# Refining a minibinder against a Pelagibacter phage tail assembly chaperone-like protein

A phenylalanine on a target strand presented both its ring and its backbone to a 64-residue minibinder. The target was a phage tail assembly chaperone-like domain-containing protein from unclassified Candidatus Pelagibacter, possibly just one domain of it. All structures and effects on binding were computed, and none was measured.

Target sequence: MTIKLKLNKDNILLEFMQSETGYWDDLKDGEKVVTDNSMITVNLADSIGYYYDEVKKTLIKTNELKFTKVRNKRNTLLTNSDYTQLADSTYPSTQDAWKTYRQQLRDITKGVTDPDTIVFPEEPK

Starting binder: MSDEDTTVIRAENRRVSLYASKPISDKFIKDVWEKLMAEDSESTLEILKLAEENGVDIMFRPAD

Here is the predicted structure of the unmutated complex.
């Protein structure tokens, strides 16, 4: 089993493959490939976007990735609540409560330095 | 690797590209798809083992 990692210039994992002979024919400037069979460990699937530590042979979740995942969840929750902003739509609670909820979502990362402190608001009942 | 004989399976946050010198069976594609939908590391290891056992090269990529 041969595991190859495609890394960007900052050692962030972009893609990985299992292939003895496979290669990327579309590498951009600064991208590189590392073969590391120890990467068949538990967290490889969730490690795209992680920093690859070449010395320790580990993948490290960064705050940038944590913020990206928070923003993705925020965007999903906003999309799922778009219907509450329609004139004749039916939904729990009041439209003002939903506007407040959606504003809390828009501000979810505002002024935050440690993404582990983020708590998502609950939907209006 | 060439996209001419590539089979692609997509999940919400990731996709896999399958490369083989022979036709890839519908059963294998379904098995990979089911494990890919679980979106955890145990399922990823199972996919890698299944691909190696079937002589299929596999690449994991972001969904888009």
């Amino acid at each position: 089993m041969t595991i190859k990692l495609k890394l960007n210039k900052d050692n962030i994992l972009l893609e990985f493959m299992q292939s003895e002979t496979g290669y990327w024919d579309d590498l951009k400037d600064g991208e590189k490939v590392v073969t590391d069979n120890s990467m068949i460990t538990v967290n490889l699937a969730d490690s795209i976007g992680y920093y690859y530590d070449e010395v320790k042979k580990t993948l490290i979740k960064t705050n940038e990735l944590k913020f990206t995942k928070v923003r993705n969840k925020r965007n999903t929750l906003l999309t799922n609540s778009d219907y509450t902003q329609l004139a004749d739509s039916t939904y729990p609670s009041t439209q003002d409560a939903w506007k407040t909820y959606r504003q809390q979502l828009r501000d979810i990362t505002k002024g935050v330095t440690d993404p582990d402190t983020i708590v998502f608001p609950e939907e209006p009942k | 690797m060439s996209d001419e004989d590539t089979t692609v399976i997509r999940a919400e946050n990731r996709r896999v590209s399958l490369y083989a010198s022979k036709p890839i069976s519908d059963k294998f594609i379904k098995d990979v798809w089911e494990k890919l939908m679980a979106e955890d590391s145990e399922s990823t290891l199972e996919i890698l083992k299944l691909a190696e056992e079937n002589g299929v090269d596999i690449m994991f990529r972001p969904a888009d």

The binder's third strand paired with the target through backbone hydrogen bonds, from binder F60 to that phenylalanine, F16, and from binder I58 to target Q18. The binder's second helix and N-terminus made further contacts. Each step made one or more replacements in the incumbent, the best design up to that point.

## Step 1: L45I and F60W

Together, L45I and F60W were predicted to destabilize the complex. On the third strand, binder W60 kept its hydrogen bond and packing with target F16 and also reached target A45. On the second helix, L45 had grazed target I40, whereas I45 leaned on target T41 and V42. Binder E52 lost its hydrogen bond to the backbone of target M1. The larger ring or the β-branched helix residue may have shifted the fit.

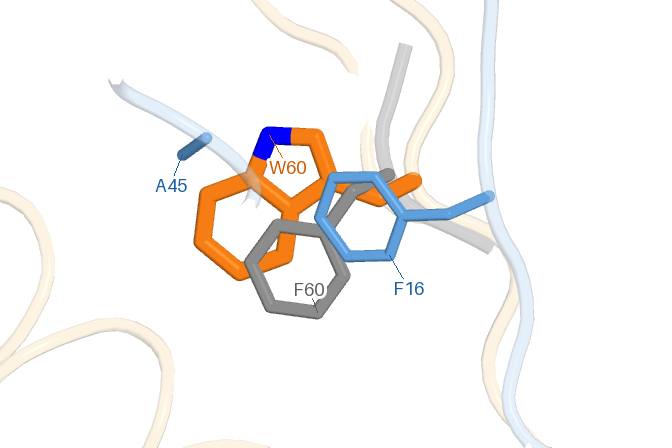
F60W beside target F16 and A45, with the old side chain gray, the new one orange and target residues blue. In every panel, a dashed line is a polar contact in that particular model; some don't hold up in repeat predictions, and the text doesn't count them.

## Step 2: F60Q

The thing to know about F60Q is that it greatly weakened the predicted interaction. The binder could no longer be placed reliably. Glutamine can make the same backbone hydrogen bonds as phenylalanine, so the likely loss was the ring's nonpolar packing against target F16.

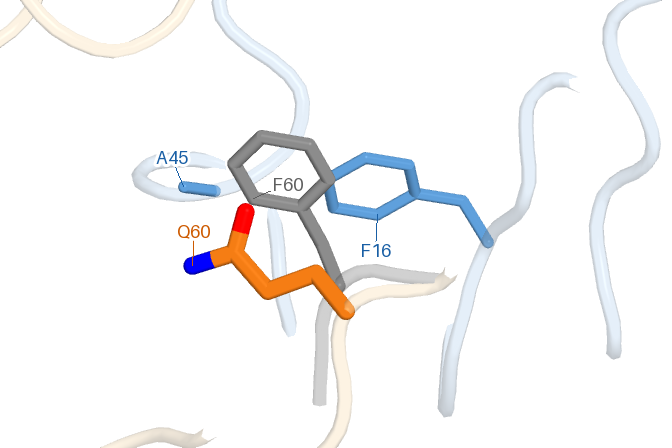
F60Q with target F16 and A45.

## Step 3: M59P

The binder with M59P was expected to bind far less avidly than the incumbent. Its position on the target became uncertain. Binder M59 had rested on target M17 and W24, between the two strand-pairing residues. Proline lacks an amide hydrogen and restricts the backbone, so it probably distorted the strand as well as shortening the side chain.

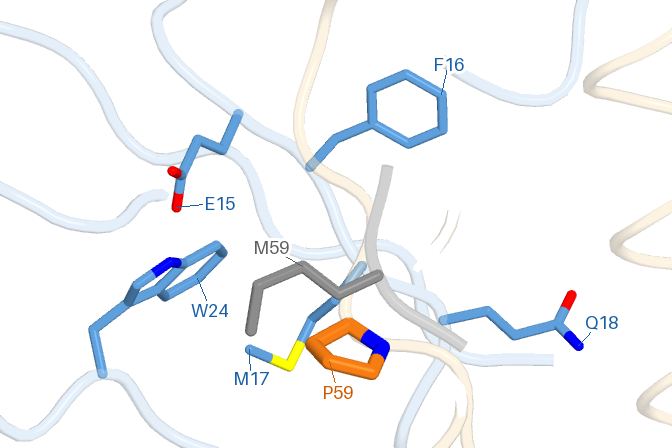
M59P laid onto the earlier design's pose, with target E15, F16, M17, Q18 and W24.

## Step 4: R14Y and F60L

The predicted affinity of the R14Y and F60L variant came out far behind the incumbent's. No dependable binding mode emerged. Binder R14, on the second strand, had only brushed target A45, while F60 had sat against target F16. Leucine may have been a poor substitute for a flat ring, though the tyrosine could also have been responsible.

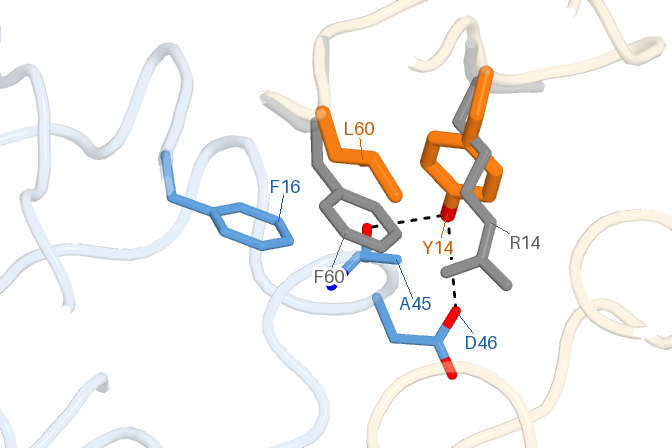
F60L and R14Y with target F16, A45 and D46.

## Step 5: D57P

D57P sharply destabilized the modelled complex. Binder D57, on the third strand, had packed against target S19 and hydrogen-bonded to it. Proline cannot reproduce aspartate's polar interactions and may also have bent the strand, either of which could explain why the binder found no clear placement.

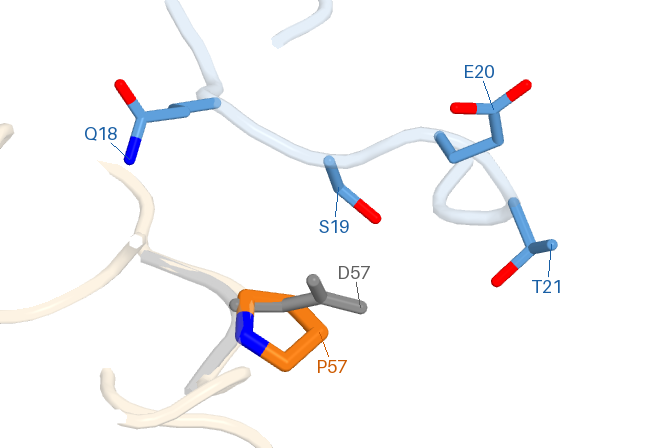
D57P with target Q18, S19, E20 and T21.

## Step 6: D57E and R61Y

Combining D57E with R61Y weakened the predicted interaction severely. The docking was too uncertain to interpret. Glutamate kept the charge at binder position 57 but added a carbon, perhaps overshooting target S19. Tyrosine removed the positive charge with which binder R61, on the same strand, had formed a salt bridge to target E15.

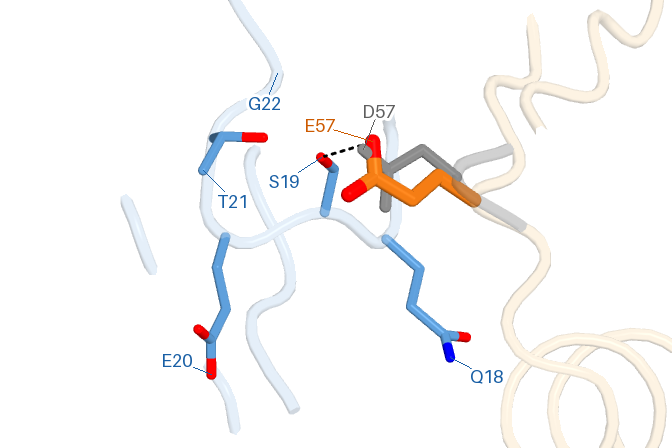
D57E with target Q18, S19, E20, T21 and G22.

## Step 7: M1N

With M1N, the binder was expected to hold the target much less avidly than the incumbent did. It had no well-defined pose. The binder's N-terminal methionine had lain against target M17 and G22 and made a backbone hydrogen bond with target Y23. A short, polar asparagine was presumably ill suited to that packing.

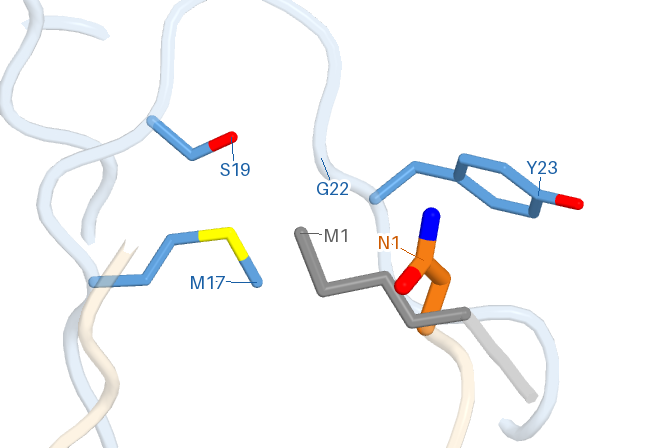
Binder M1N with target M17, S19, G22 and Y23.

## Step 8: D40L, D57N and R61Y

In predicted affinity, the variant with D40L, D57N and R61Y trailed the incumbent by a wide margin. Its arrangement on the target was unresolved. Binder D40, in a loop, had made no lasting contact, but the other replacements removed the charges facing target S19 and E15. Sharing R61Y with step 6 cast suspicion on the lost salt bridge without isolating it.

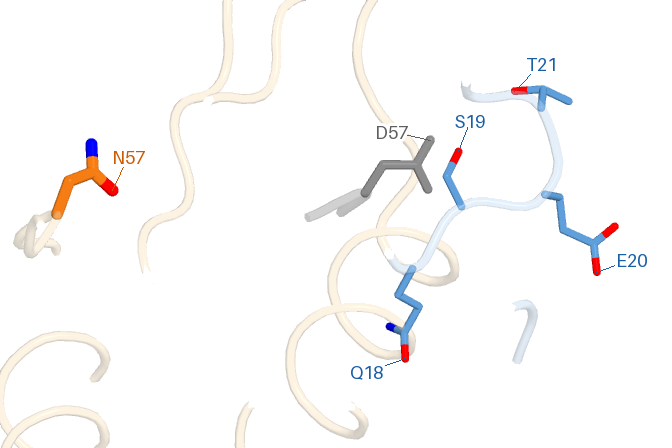
D57N laid onto the earlier design's pose, with target Q18, S19, E20 and T21.

## Step 9: T44L, D57L and M59V

T44L, D57L and M59V jointly made the modelled complex less stable. Binder L57 packed on target M17 in place of the hydrogen bond to S19, and the shorter V59 kept target M17 but lost W24. On the second helix, binder position 44 moved from target A45 to target L44. Binder L48 and E52 lost their hydrogen bonds to target Q18 and M1. The gains, including a salt bridge from binder R14 to target D46, apparently did not compensate.

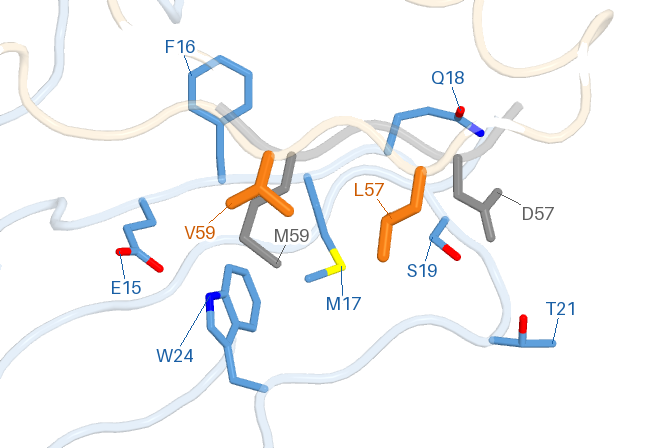
M59V and D57L with target E15, F16, M17, Q18, S19, T21 and W24.

## Step 10: K49F

K49F left the predicted interaction about as it was, and was not kept. On the second helix, lysine had scarcely reached target M1, whereas phenylalanine packed against it. Binder L45 also settled onto target I40, but binder E52 lost its hydrogen bond to target M1. The gains and the loss may have cancelled.

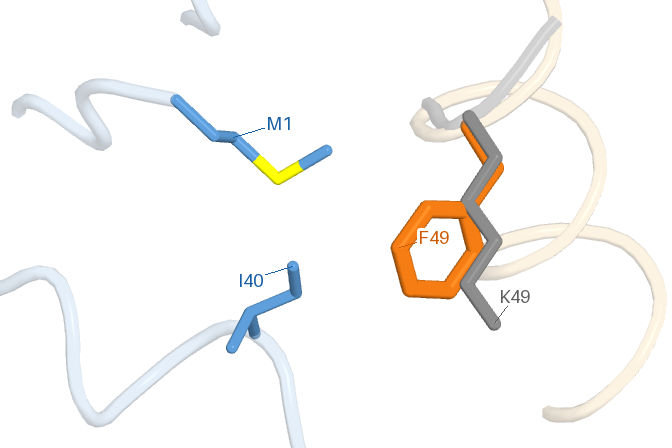
K49F with target M1 and I40.

## Step 11: R61F and P62N

The binder carrying R61F and P62N was predicted to bind far less avidly than the incumbent. No trustworthy pose remained. Phenylalanine could not form binder R61's salt bridge with target E15, and polar asparagine replaced a proline that had rested on target I48. Either loss might have loosened this end of the third strand.

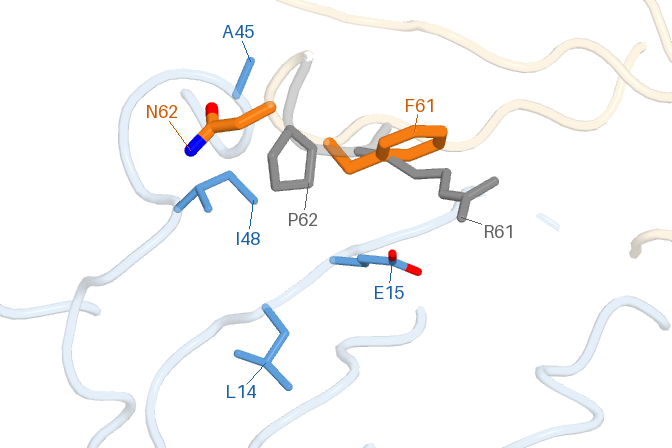
P62N and R61F with target L14, E15, A45 and I48.

## Step 12: S41P and M59L

The computed affinity of the S41P and M59L variant came out ahead, making it the new incumbent. Binder L59 kept methionine's contacts with target M17 and W24 and added E15. In the loop before the second helix, S41 had packed on target V42 and N43 and hydrogen-bonded to the V42 backbone, whereas P41 only skimmed N43. A snugger leucine or a stiffer loop could have explained the gain, but neither replacement was tried alone.

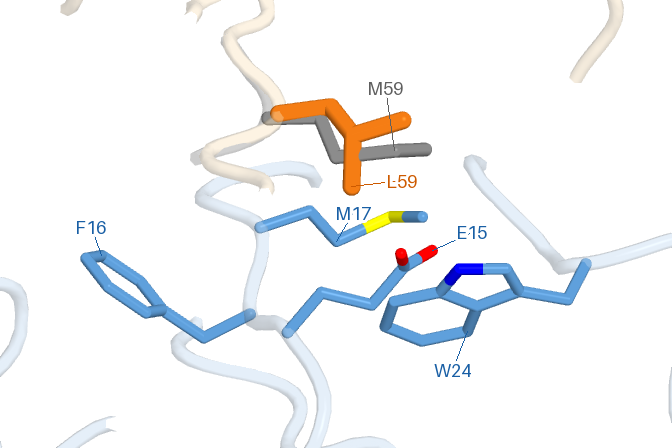
M59L with target E15, F16, M17 and W24.

## Step 13: A51V and I58F

A51V with I58F strongly destabilized the predicted complex. Binder position 51, on the second helix, stayed in marginal contact with target Q18. Binder F58 kept the backbone hydrogen bond to Q18 and added packing on target F16 and Q18, but binder L48 and E52 lost their hydrogen bonds to target Q18 and M1. The added bulk may have displaced the helix, although the contacts hardly explained so large a drop.

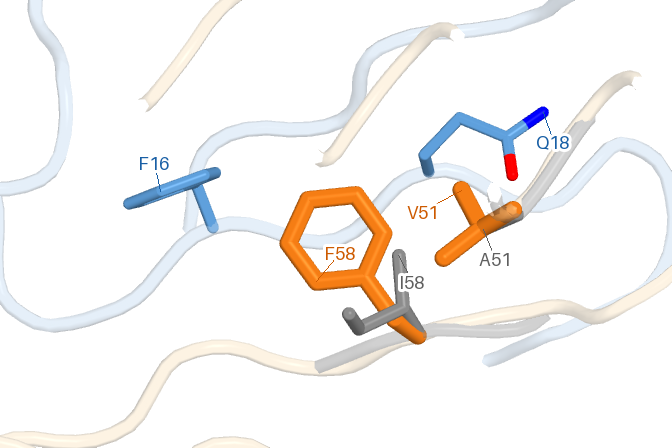
I58F and A51V with target F16 and Q18.

## Step 14: M1Q

The thing to know about M1Q is that it weakened the modelled interaction. Binder Q1 preserved the backbone hydrogen bond with target Y23 but no longer packed on target M17 and G22. Elsewhere, binder T44 gained contacts with target F16 and N43, while binder R14 slipped off target A45. As with asparagine, a polar amide seemed a poor substitute for methionine.

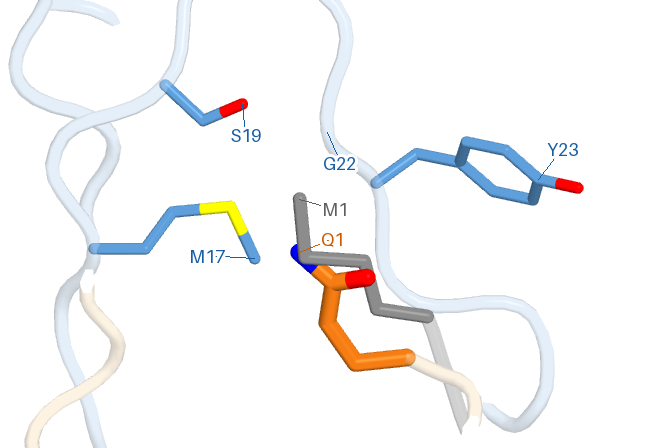
Binder M1Q with target M17, S19, G22 and Y23.

## Step 15: R14M

The binder with R14M was expected to bind more avidly than the incumbent, and succeeded it. Arginine had by then been packing on target A45, and methionine reached both A45 and I48. An uncharged, flexible chain plausibly suited this nonpolar patch better. Binder T44 also packed on target F16 and hydrogen-bonded to target N43, though it had done so in step 14 without a net benefit.

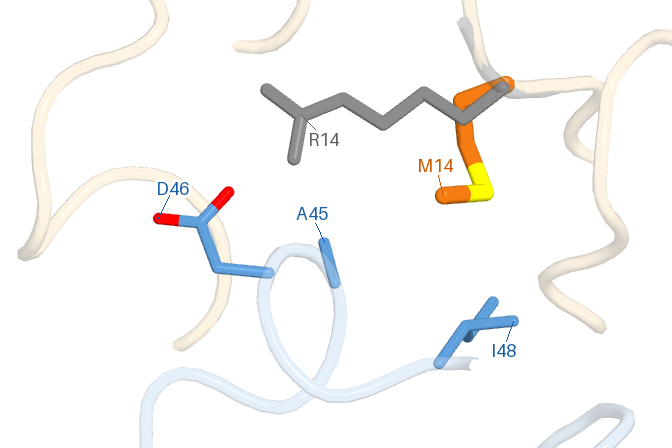
R14M with target A45, D46 and I48.

## Step 16: T44P

Set against the incumbent, the T44P variant came out behind in predicted affinity. Binder P44 rested on target A45, giving up threonine's packing on target F16 and hydrogen bond to target N43. Proline has no hydroxyl to offer, and it may also have strained the second helix.

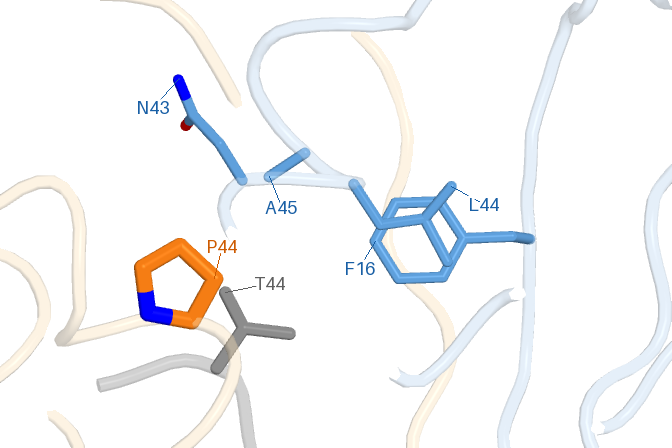
T44P with target F16, N43, L44 and A45.

## Step 17: M14I, L45A and K49F

M14I, L45A and K49F together stabilized the modelled complex, and all were carried forward. Binder I14 kept target A45 but lost I48. Binder A45 still touched target I40, and F49 packed on both target M1 and I40. Binder L48 gained target I3 and I40, and binder T44 hydrogen-bonded to the backbone of target A45, while binder P41 lost a backbone hydrogen bond to target N43. K49F alone had been neutral on an earlier incumbent, so the smaller alanine may have let the helix and its ring settle closer.

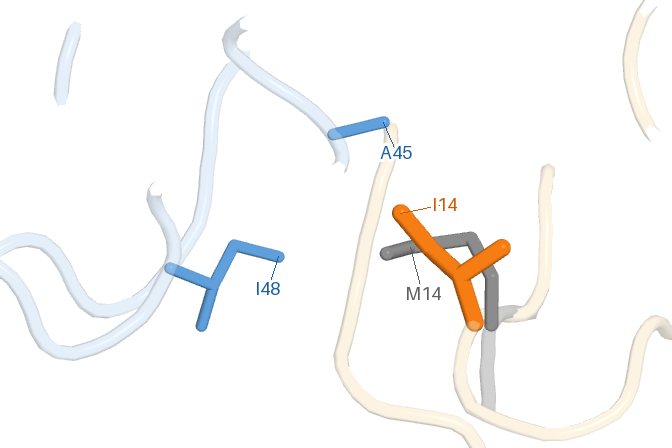
M14I with target A45 and I48.

## Step 18: M1Q, E4N and E12T

M1Q, E4N and E12T left the predicted interaction roughly unchanged, so the incumbent stayed. Binder loop positions 4 and 12 had no persistent target contact before or after. Binder Q1 lost methionine's contacts with target M17, G22 and Y23, and binder I14 left target A45. The contacts did not explain why these losses were tolerated when M1Q alone had been costly.

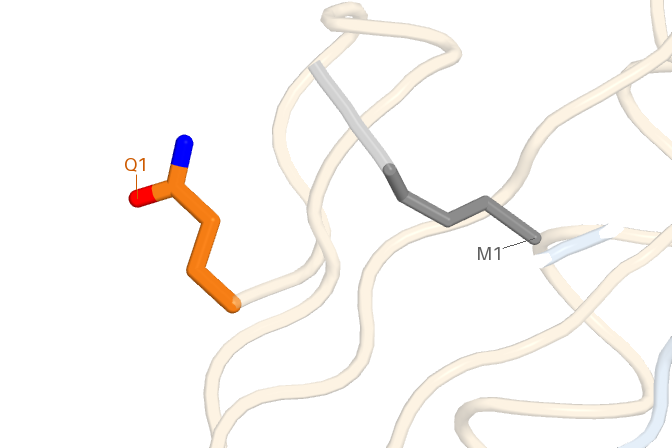
M1Q with the old binder laid onto the new pose, where no target residue was close enough to draw.

## The resulting design

The best design came from step 17 and differed from the start by R14I, S41P, L45A, K49F and M59L. It was predicted to bind far better, through a confidently modelled interface.

Final binder: MSDEDTTVIRAENIRVSLYASKPISDKFIKDVWEKLMAEDPESTAEILFLAEENGVDILFRPAD

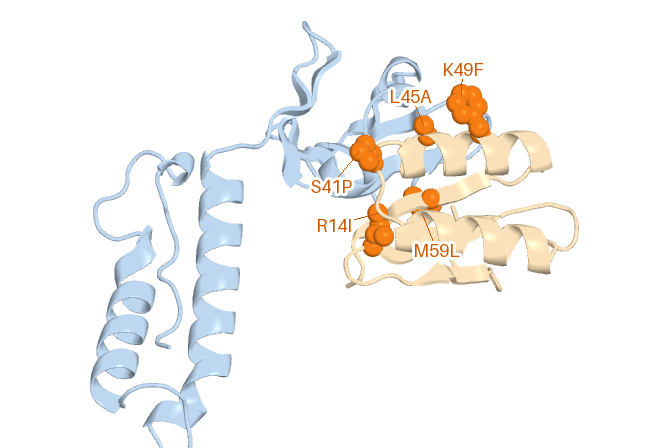
The whole final complex, with the target pale blue, the binder pale orange and side chains that differ from the start as orange spheres.

## What the target wanted from a binder

The predictions favored an intact third strand paired with target F16 and Q18. Its preferred residues were aspartate at 57 for target S19, isoleucine at 58, leucine at 59 for target M17 and W24, phenylalanine at 60 for target F16, arginine at 61 for target E15, and proline at 62 for target I48. Support for I58, L59, R61 and P62 came only from combined replacements.

Around that strand, they favored methionine or isoleucine at binder position 14 for the patch at target A45, and threonine at 44 for target F16 and N43. The best design also had proline at 41, and binder A45, L48 and F49 against target I40, with E52 hydrogen-bonded to target M1. Methionine was the safer choice at the binder's N-terminus, although step 18 left its importance in doubt.

The predictions disfavored proline at binder positions 44, 57 and 59, glutamine at 60, and combinations that removed the charge at 61 or enlarged 58 or 60. Extra packing tended not to pay when existing hydrogen bonds were lost with it.